# Helix substitutions in a 72-residue minibinder against ribosomal protein uL23

The target is the large ribosomal subunit protein uL23 from the Microgenomates group.

Target sequence: METSQILTRPIISEKSLNQAALGWYTFAVATQARKPEIKKAVEETFGVKVLAVKTMIVKGKKRRVGRRQRLITTSPWKKALVKLPTEQKIDLFEVKK

Starting binder sequence: HEAAERAARMRALYREAQREMDRLFERMIRLVERRAREGDDDDEEFREAQRRFRELMRRLLEERAEILREQQ

Folding the sequences together gives this model.
Amino acid sequence: METSQILTRPIISEKSLNQAALGWYTFAVATQARKPEIKKAVEETFGVKVLAVKTMIVKGKKRRVGRRQRLITTSPWKKALVKLPTEQKIDLFEVKK
Amino acid sequence: HEAAERAARMRALYREAQREMDRLFERMIRLVERRAREGDDDDEEFREAQRRFRELMRRLLEERAEILREQQ
């Protein structure tokens, strides 16, 4: 799979920035993407080494739509947390104090 | 209240940063795909996009830190 088919976008939130301080960086990824594919895609896109990848499925929400209030479930999506080595923390999300 | 105002400023900061990051990331991905098809043509354009991504993140963290310091 190509990088554009794997990485959807970086996630910017208070939680993701807190995790970045611990060396974990957050991305939305394709639901079919596997950890080795995610690792390669991040390394290619950012020119960094990746130590570990964690993935999880974020469940869809049930919503009522239309006049009949039919119940539908929004699509689930996959989140990836990517661990970078300490010596590379500066390159992506760290600010020197 | 000042705490509510800071929280609103933080949310606005993250929303704007997410929009800027999404645009830049889309450009980076297009360049990665072009590189894969055509070899390493325009590597300087790709490296510049990577530098801008890092600079945008650095700015985001600095602005966040400034808002947090105003709590004093």

Every structure and binding effect below was computed from models, and none has been tested at the bench.

## Glutamine 18 to lysine with aspartate 22 to arginine

Both residues sat on the binder's first helix. Gln18 hydrogen-bonded to the backbone of the target's Pro10 and Ile12, and Asp22 formed a salt bridge with the target's Arg9. Introduced into the binder, the pair gave a predicted affinity that was compromised, so the starting design remained the parent sequence. Lys18 kept only its packing on Ile12, while Arg22 faced Arg9 with the same charge. That repulsion probably contributed, though the two substitutions weren't separated.

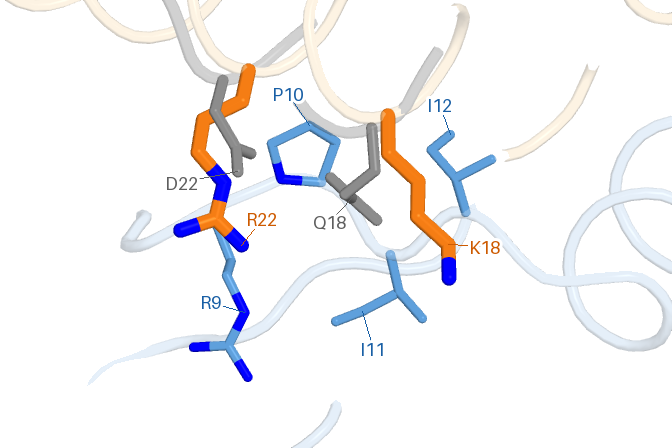
Glutamine 18 to lysine and aspartate 22 to arginine, with the old side chains gray, the new ones orange and the target's Arg9, Pro10, Ile11 and Ile12 blue. Throughout, dashed lines are the polar contacts of just the one model drawn; the text follows the consensus of the predictions, so the two can differ.

## Tyrosine 14 to leucine

Tyr14, on the first helix, packed on the target's Ile12, Ser13, Glu14 and Leu17 and hydrogen-bonded to Glu14. Tyrosine 14 to leucine made predicted binding stronger, and the variant became the new parent sequence. Leu14 kept Ser13, Glu14 and Leu17 but lost Ile12 and the hydrogen bond. The binder's Arg64 also lost its salt bridge with Glu14. A compact nonpolar side chain may simply suit this patch better, with the polar contacts worth less than they looked.

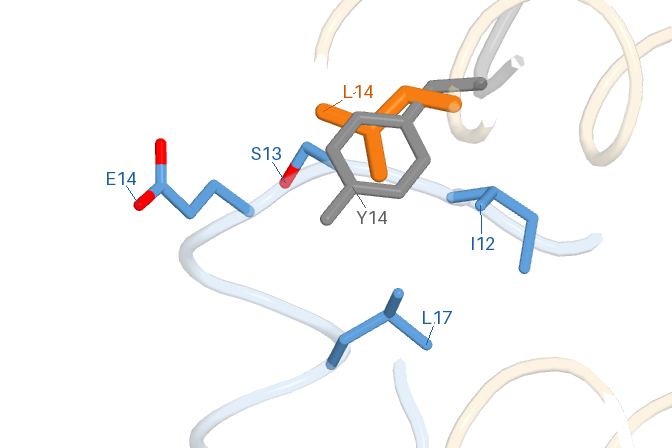
Tyrosine 14 to leucine beside the target's Ile12, Ser13, Glu14 and Leu17.

## Arginine 58 to methionine

Arg58, on the second helix, had no steady contact with the target. Think of arginine 58 to methionine as a neutral substitution for predicted binding; the parent sequence stayed as it was. Met58 only grazed the target's Leu92, which fits a position at the margin of the interface.

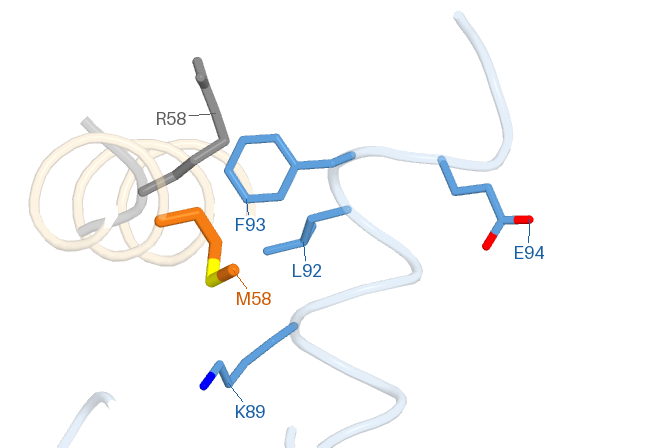
Arginine 58 to methionine near the target's Lys89, Leu92, Phe93 and Glu94.

## Phenylalanine 25 to tyrosine with glutamine 50 to tryptophan

Phe25, on the first helix, packed on the target's Leu7, Thr8, Arg9, Pro10 and Phe46. Gln50, on the second, hydrogen-bonded to the backbone of Thr45 and packed on Phe46. Basically, the pair pushed predicted binding sharply downward, and the parent sequence was kept. Tyr25 gained a hydrogen bond to the backbone of Leu7 but lost Thr8. Trp50 packed on Phe46 and Phe93 but lost the hydrogen bond to Thr45, which bulky tryptophan may not have been able to replace. The blame can't be divided between them.

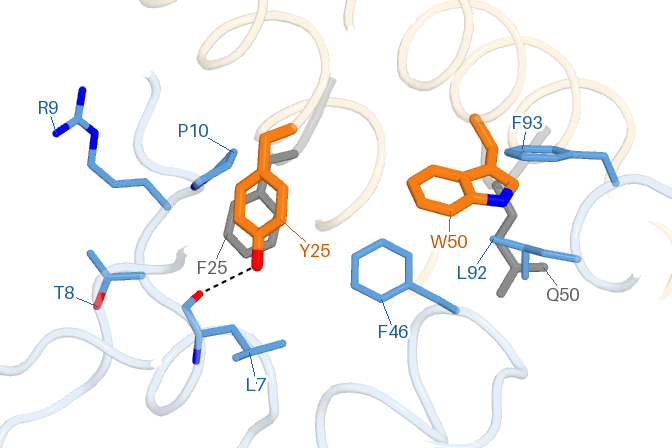
Phenylalanine 25 to tyrosine and glutamine 50 to tryptophan, with the target's Leu7, Thr8, Arg9, Pro10, Phe46, Leu92 and Phe93.

## Methionine 28 to isoleucine with isoleucine 29 to tyrosine

These neighbors sat on the first helix, Met28 against the target's Thr45 and Phe46 and Ile29 against Ser4. The paired change hurt predicted binding, so the parent sequence didn't move. Ile28 held Phe46 but lost Thr45, while Tyr29 still packed on Ser4. The binder's Val32 also lost Thr3 and Thr45. The shorter reach of isoleucine at 28 is a plausible factor, not an isolated one.

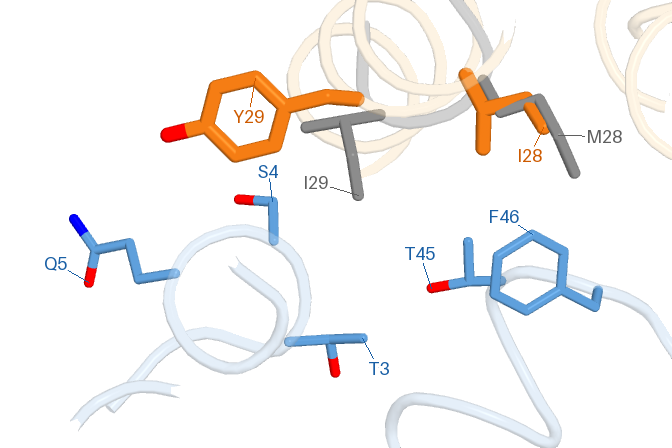
Methionine 28 to isoleucine and isoleucine 29 to tyrosine, with the target's Thr3, Ser4, Gln5, Thr45 and Phe46.

## Phenylalanine 25 to methionine with isoleucine 29 to alanine

Phe25 still packed on the target's Leu7, Thr8, Arg9, Pro10 and Phe46, and Ile29 on Ser4. Outcome of the pair: it was predicted to destabilize the complex with the target, and the parent sequence carried on. Met25 kept Pro10 and Phe46 and reached Phe27, but lost Leu7, Thr8 and Arg9. Ala29 just brushed Ser4. Both losses are consistent with less nonpolar surface being covered.

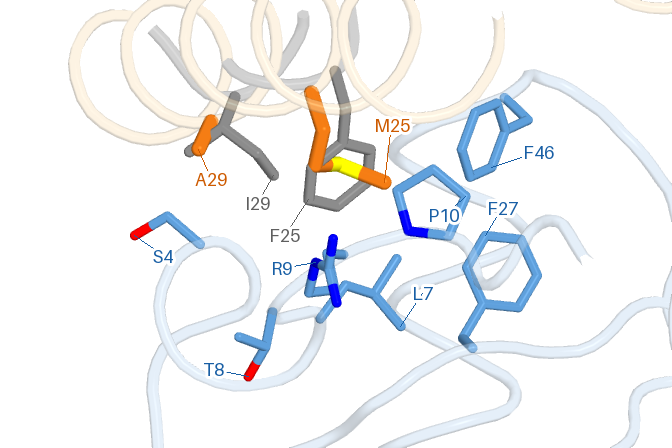
Phenylalanine 25 to methionine and isoleucine 29 to alanine, with the target's Ser4, Leu7, Thr8, Arg9, Pro10, Phe27 and Phe46.

## Phenylalanine 53 to methionine

Phe53, on the second helix, packed on the target's Phe46. Introduced into the binder, phenylalanine 53 to methionine gave a predicted affinity that was conserved, and the parent sequence was retained. Met53 packed on Phe93 instead. Around it, the binder's Met10 and Ala17 gained contacts while Leu14, Gln18 and Val32 each lost one. One nonpolar side chain seems to have stood in for another.

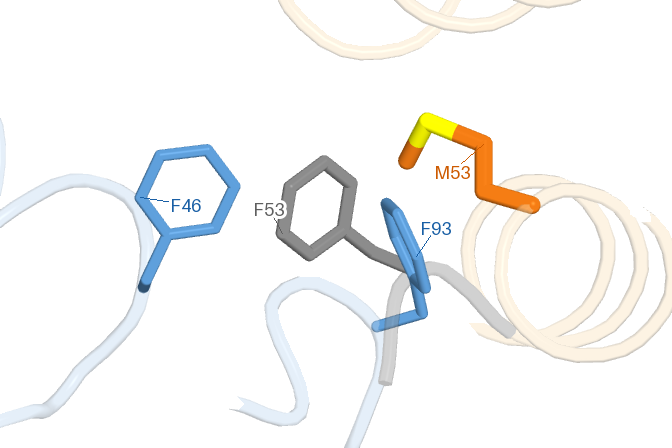
Phenylalanine 53 to methionine beside the target's Phe46 and Phe93.

## Phenylalanine 25 to tyrosine with leucine 60 to glutamine

Phe25 had the same five target neighbors as before, and Leu60, on the second helix, packed on the target's Ile12. Together the two substitutions made predicted binding weaker, leaving the parent sequence in place. Tyr25 again hydrogen-bonded to the backbone of Leu7 and lost Thr8. Gln60 dropped Ile12 and hardly met Leu17, as might be expected of a polar side chain in a nonpolar spot. Neither change was tested alone.

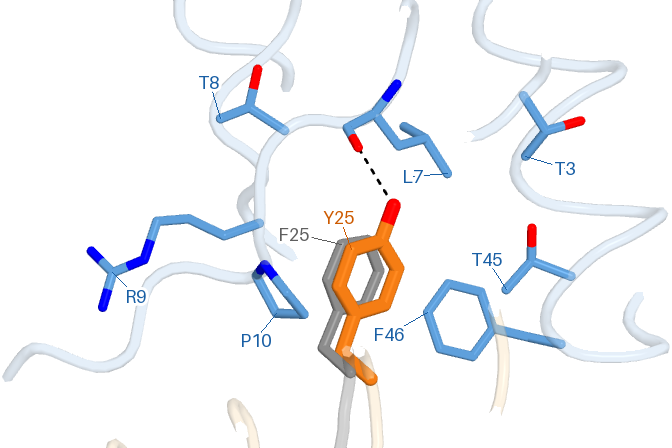
Phenylalanine 25 to tyrosine, with the target's Thr3, Leu7, Thr8, Arg9, Pro10, Thr45 and Phe46.

## Methionine 28 to proline

Met28 packed on the target's Thr45 and Phe46 from within the first helix. Think of methionine 28 to proline as a severe downgrade to predicted binding; the parent sequence was unchanged. The model no longer placed the binder reliably, so no new contacts can be read. Proline disrupts helices, which is the likely reason.

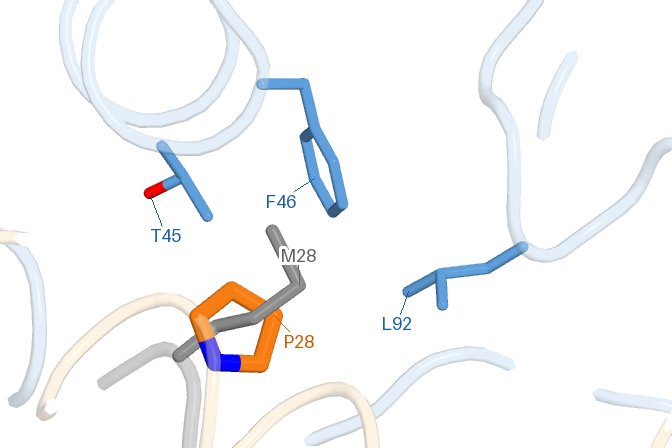
Methionine 28 to proline near the target's Thr45, Phe46 and Leu92.

## Methionine 21 to leucine with leucine 61 to methionine

Met21, on the first helix, packed on the target's Pro10 and Ile12. Leu61, on the second, only skimmed Leu17, Ala20 and Ala21. Basically, the pair pushed predicted binding upward and became the new parent sequence. Leu21 kept Ile12 but gave up Pro10, while Met61 packed firmly on Leu17 and Ala21. Methionine's longer side chain may explain the gain at 61, but the pair was never split.

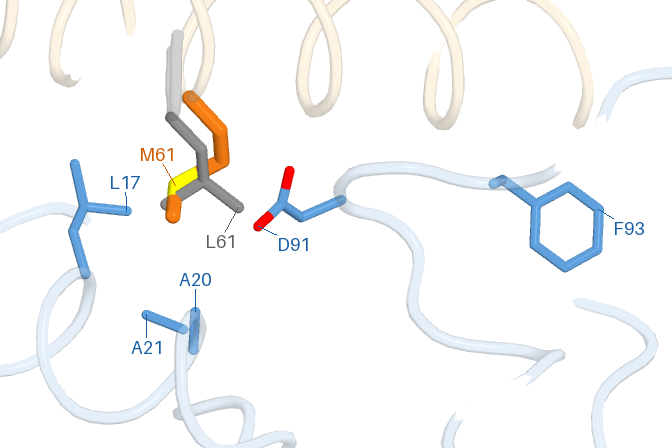
Leucine 61 to methionine, with the target's Leu17, Ala20, Ala21, Asp91 and Phe93.

## Isoleucine 29 to histidine with valine 32 to serine

On the first helix, Ile29 packed on the target's Ser4 and Val32 on Thr3 and Thr45. The paired change hurt predicted binding, and the parent sequence stood. His29 kept Ser4 and added a hydrogen bond to its backbone, but Ser32 lost both threonines and merely touched Ser4. Serine's small, polar side chain may have cost more than histidine's hydrogen bond returned.

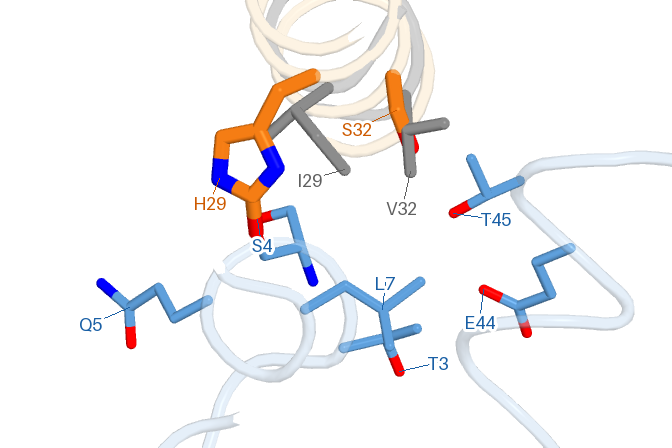
Isoleucine 29 to histidine and valine 32 to serine, with the target's Thr3, Ser4, Gln5, Leu7, Glu44 and Thr45.

## Phenylalanine 46 to leucine with arginine 64 to phenylalanine

Both sat on the second helix. The binder's Phe46 packed on the target's Thr45, and Arg64 packed on Leu17 and hydrogen-bonded to Asn18. Outcome of the pair: it was predicted to stabilize the complex with the target, and it became the new parent sequence. Leu46 made only faint contact with Glu44 and Thr45, whereas Phe64 packed on Glu14, Leu17 and Asn18. The broader nonpolar contact at 64 is the likelier source of the gain, though this wasn't isolated.

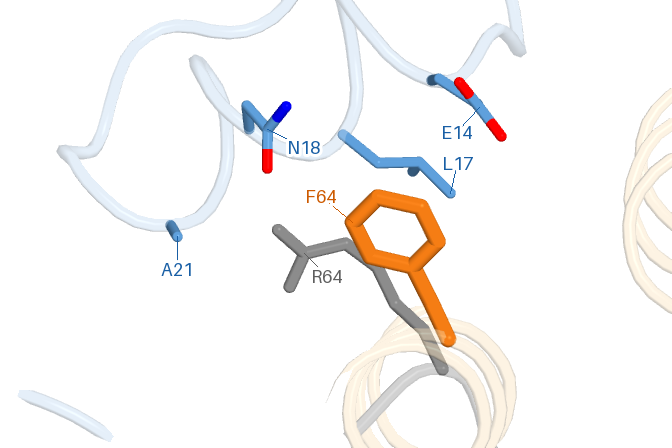
Arginine 64 to phenylalanine, with the target's Glu14, Leu17, Asn18 and Ala21.

## Methionine 28 to aspartate with arginine 35 to glutamine

Met28 packed on the target's Thr45 and Phe46; Arg35, further along the first helix, grazed Glu44. Introduced into the binder, the pair gave a predicted affinity that was badly compromised, so the parent sequence held. The binder had no dependable placement, leaving no contacts to compare. A charged aspartate replacing a nonpolar side chain against Phe46 is a reasonable suspect.

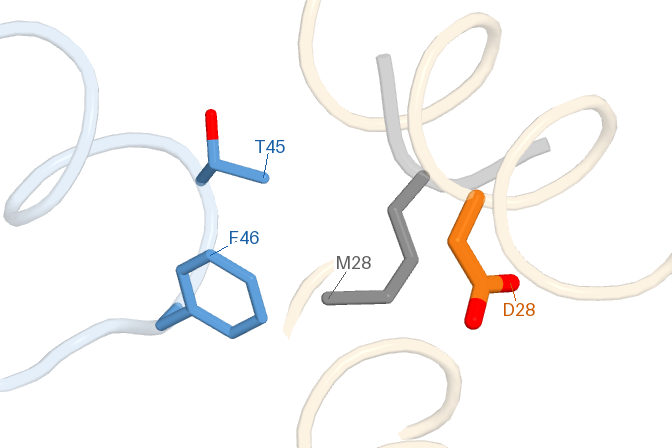
Methionine 28 to aspartate, laid onto the earlier design's pose, with the target's Thr45 and Phe46.

## Leucine 21 to arginine

Leu21 packed on the target's Ile12. Leucine 21 to arginine made predicted binding far weaker, and the parent sequence was kept. Arg21 packed on Pro10 and Ile12 and even hydrogen-bonded to the backbone of Pro10, but it put a second positive charge near the target's Arg9. That repulsion probably outweighed the added contacts.

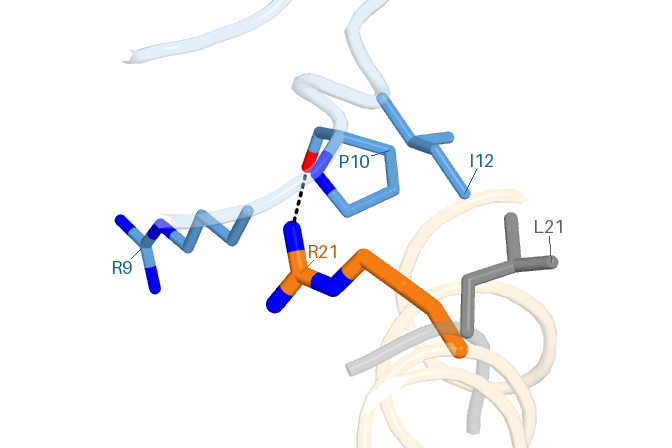
Leucine 21 to arginine beside the target's Arg9, Pro10 and Ile12.

## Leucine 14 to methionine with phenylalanine 53 to tyrosine

Leu14 packed on the target's Ser13, Glu14 and Leu17, and Phe53 on Pro10 and Phe46. Think of the pair as neutral for predicted binding, with the parent sequence unchanged. Met14 added Ile12 to its contacts, while Tyr53 kept Phe46 and lost Pro10. Similar size and character at both sites may account for the small effect.

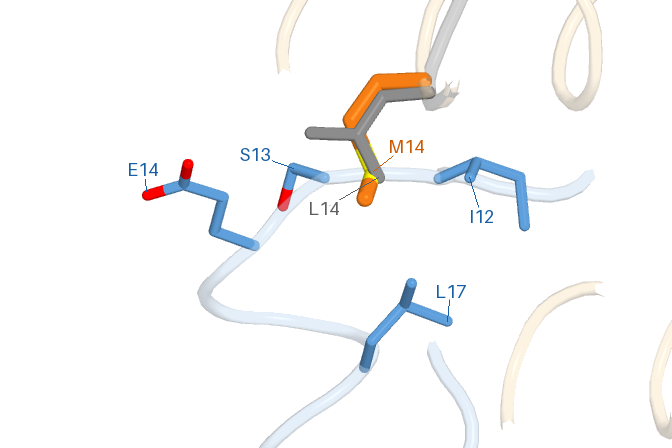
Leucine 14 to methionine beside the target's Ile12, Ser13, Glu14 and Leu17.

## Phenylalanine 25 to lysine with methionine 28 to tyrosine

Phe25 now packed on the target's Leu7, Arg9, Pro10, Phe27 and Phe46, and Met28 on Thr45 and Phe46. Basically, the pair pushed predicted binding steeply downward, and the parent sequence remained. No trustworthy placement came out of the model. Lysine at 25 would bring positive charge to a nonpolar pocket that includes Arg9, a likely problem, but the share due to Tyr28 is unknown.

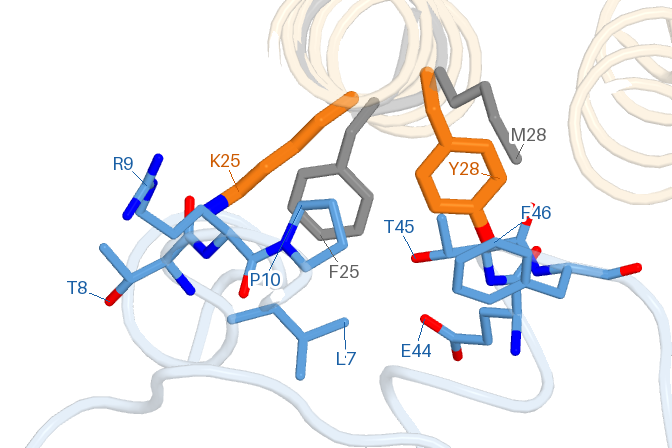
Phenylalanine 25 to lysine and methionine 28 to tyrosine, laid onto the earlier design's pose, with the target's Leu7, Thr8, Arg9, Pro10, Glu44, Thr45 and Phe46.

## Methionine 10 to isoleucine with leucine 60 to tyrosine

Met10, near the start of the first helix, packed on the target's Glu14, and Leu60 packed on Ile12 and Leu17. The paired change was neutral for predicted binding, so the parent sequence stayed. Ile10 kept Glu14, but Tyr60 barely reached Leu17, and contacts elsewhere were lost too. The contacts alone don't explain why so little changed.

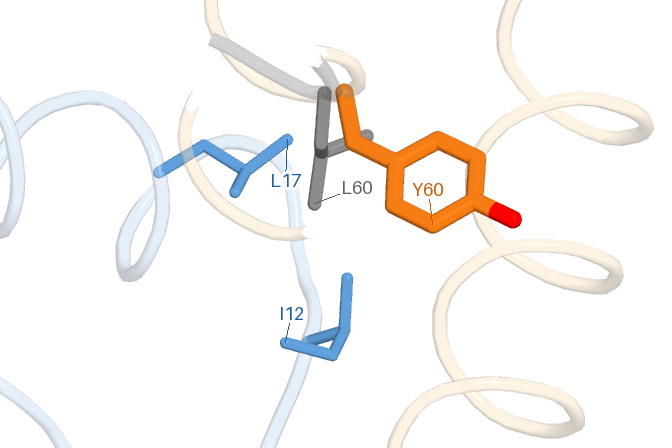
Leucine 60 to tyrosine beside the target's Ile12 and Leu17.

## Isoleucine 29 to lysine with arginine 58 to glutamine

Ile29 packed on the target's Ser4 and Thr45, and Arg58 had no steady contact. Outcome of the pair: it was predicted to leave the complex with the target unchanged, and the parent sequence was kept. Lys29 held Ser4, lost Thr45 and hydrogen-bonded to the backbone of Leu7 and Thr8, which may have balanced the loss. Gln58 still met nothing steadily.

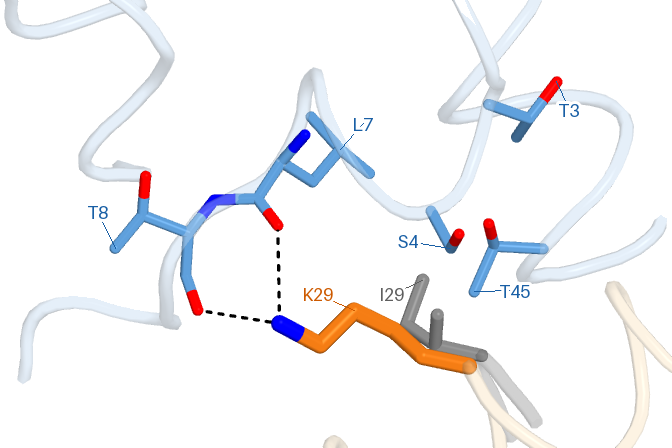
Isoleucine 29 to lysine, with the target's Thr3, Ser4, Leu7, Thr8 and Thr45.

## The best design

The best design was the parent sequence set by phenylalanine 46 to leucine with arginine 64 to phenylalanine. It also carried leucine 14, leucine 21 and methionine 61, and was predicted to bind far better than the starting design.

Final binder sequence: HEAAERAARMRALLREAQRELDRLFERMIRLVERRAREGDDDDEELREAQRRFRELMRRLMEEFAEILREQQ

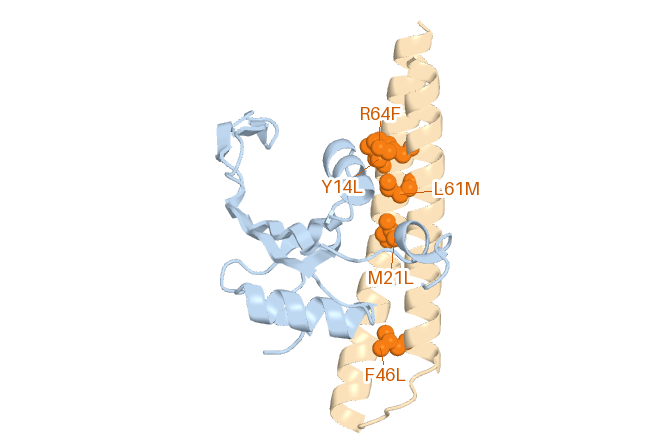
The whole final complex, with the target pale blue, the binder pale orange and the side chains that differ from the start shown as orange spheres.

## What this target wants from a binder

The predictions favor a nonpolar face on the first helix. Position 25 wants phenylalanine against the target's Leu7, Arg9, Pro10 and Phe46: tyrosine, methionine and lysine all appeared in losing pairs, though never alone. Position 28 wants methionine against Thr45 and Phe46. Proline failed there by itself, and isoleucine, aspartate and tyrosine failed in company. Leucine suits position 14, where methionine also seems tolerated, and position 21, where arginine alone was heavily penalized.

On the second helix, phenylalanine at 64 and methionine at 61 look favorable near the target's Leu17, but each arrived with a partner. Position 53 accepted methionine, and tyrosine in a neutral pair. Position 60 accepted tyrosine in a neutral pair, while glutamine there was part of a losing one.

Polar contacts still have a place. Keeping Gln18 on the backbone of Pro10 and Ile12, Asp22 opposite Arg9, and Gln50 on the backbone of Thr45 is the cautious choice, since replacements appeared only in losing pairs. Position 29 is less clear: lysine was tolerated, but tyrosine, alanine and histidine sat in losing pairs. Position 58 matters little.

Above all, the predictions favor avoiding added positive charge near the target's Arg9 and proline in the middle of the first helix.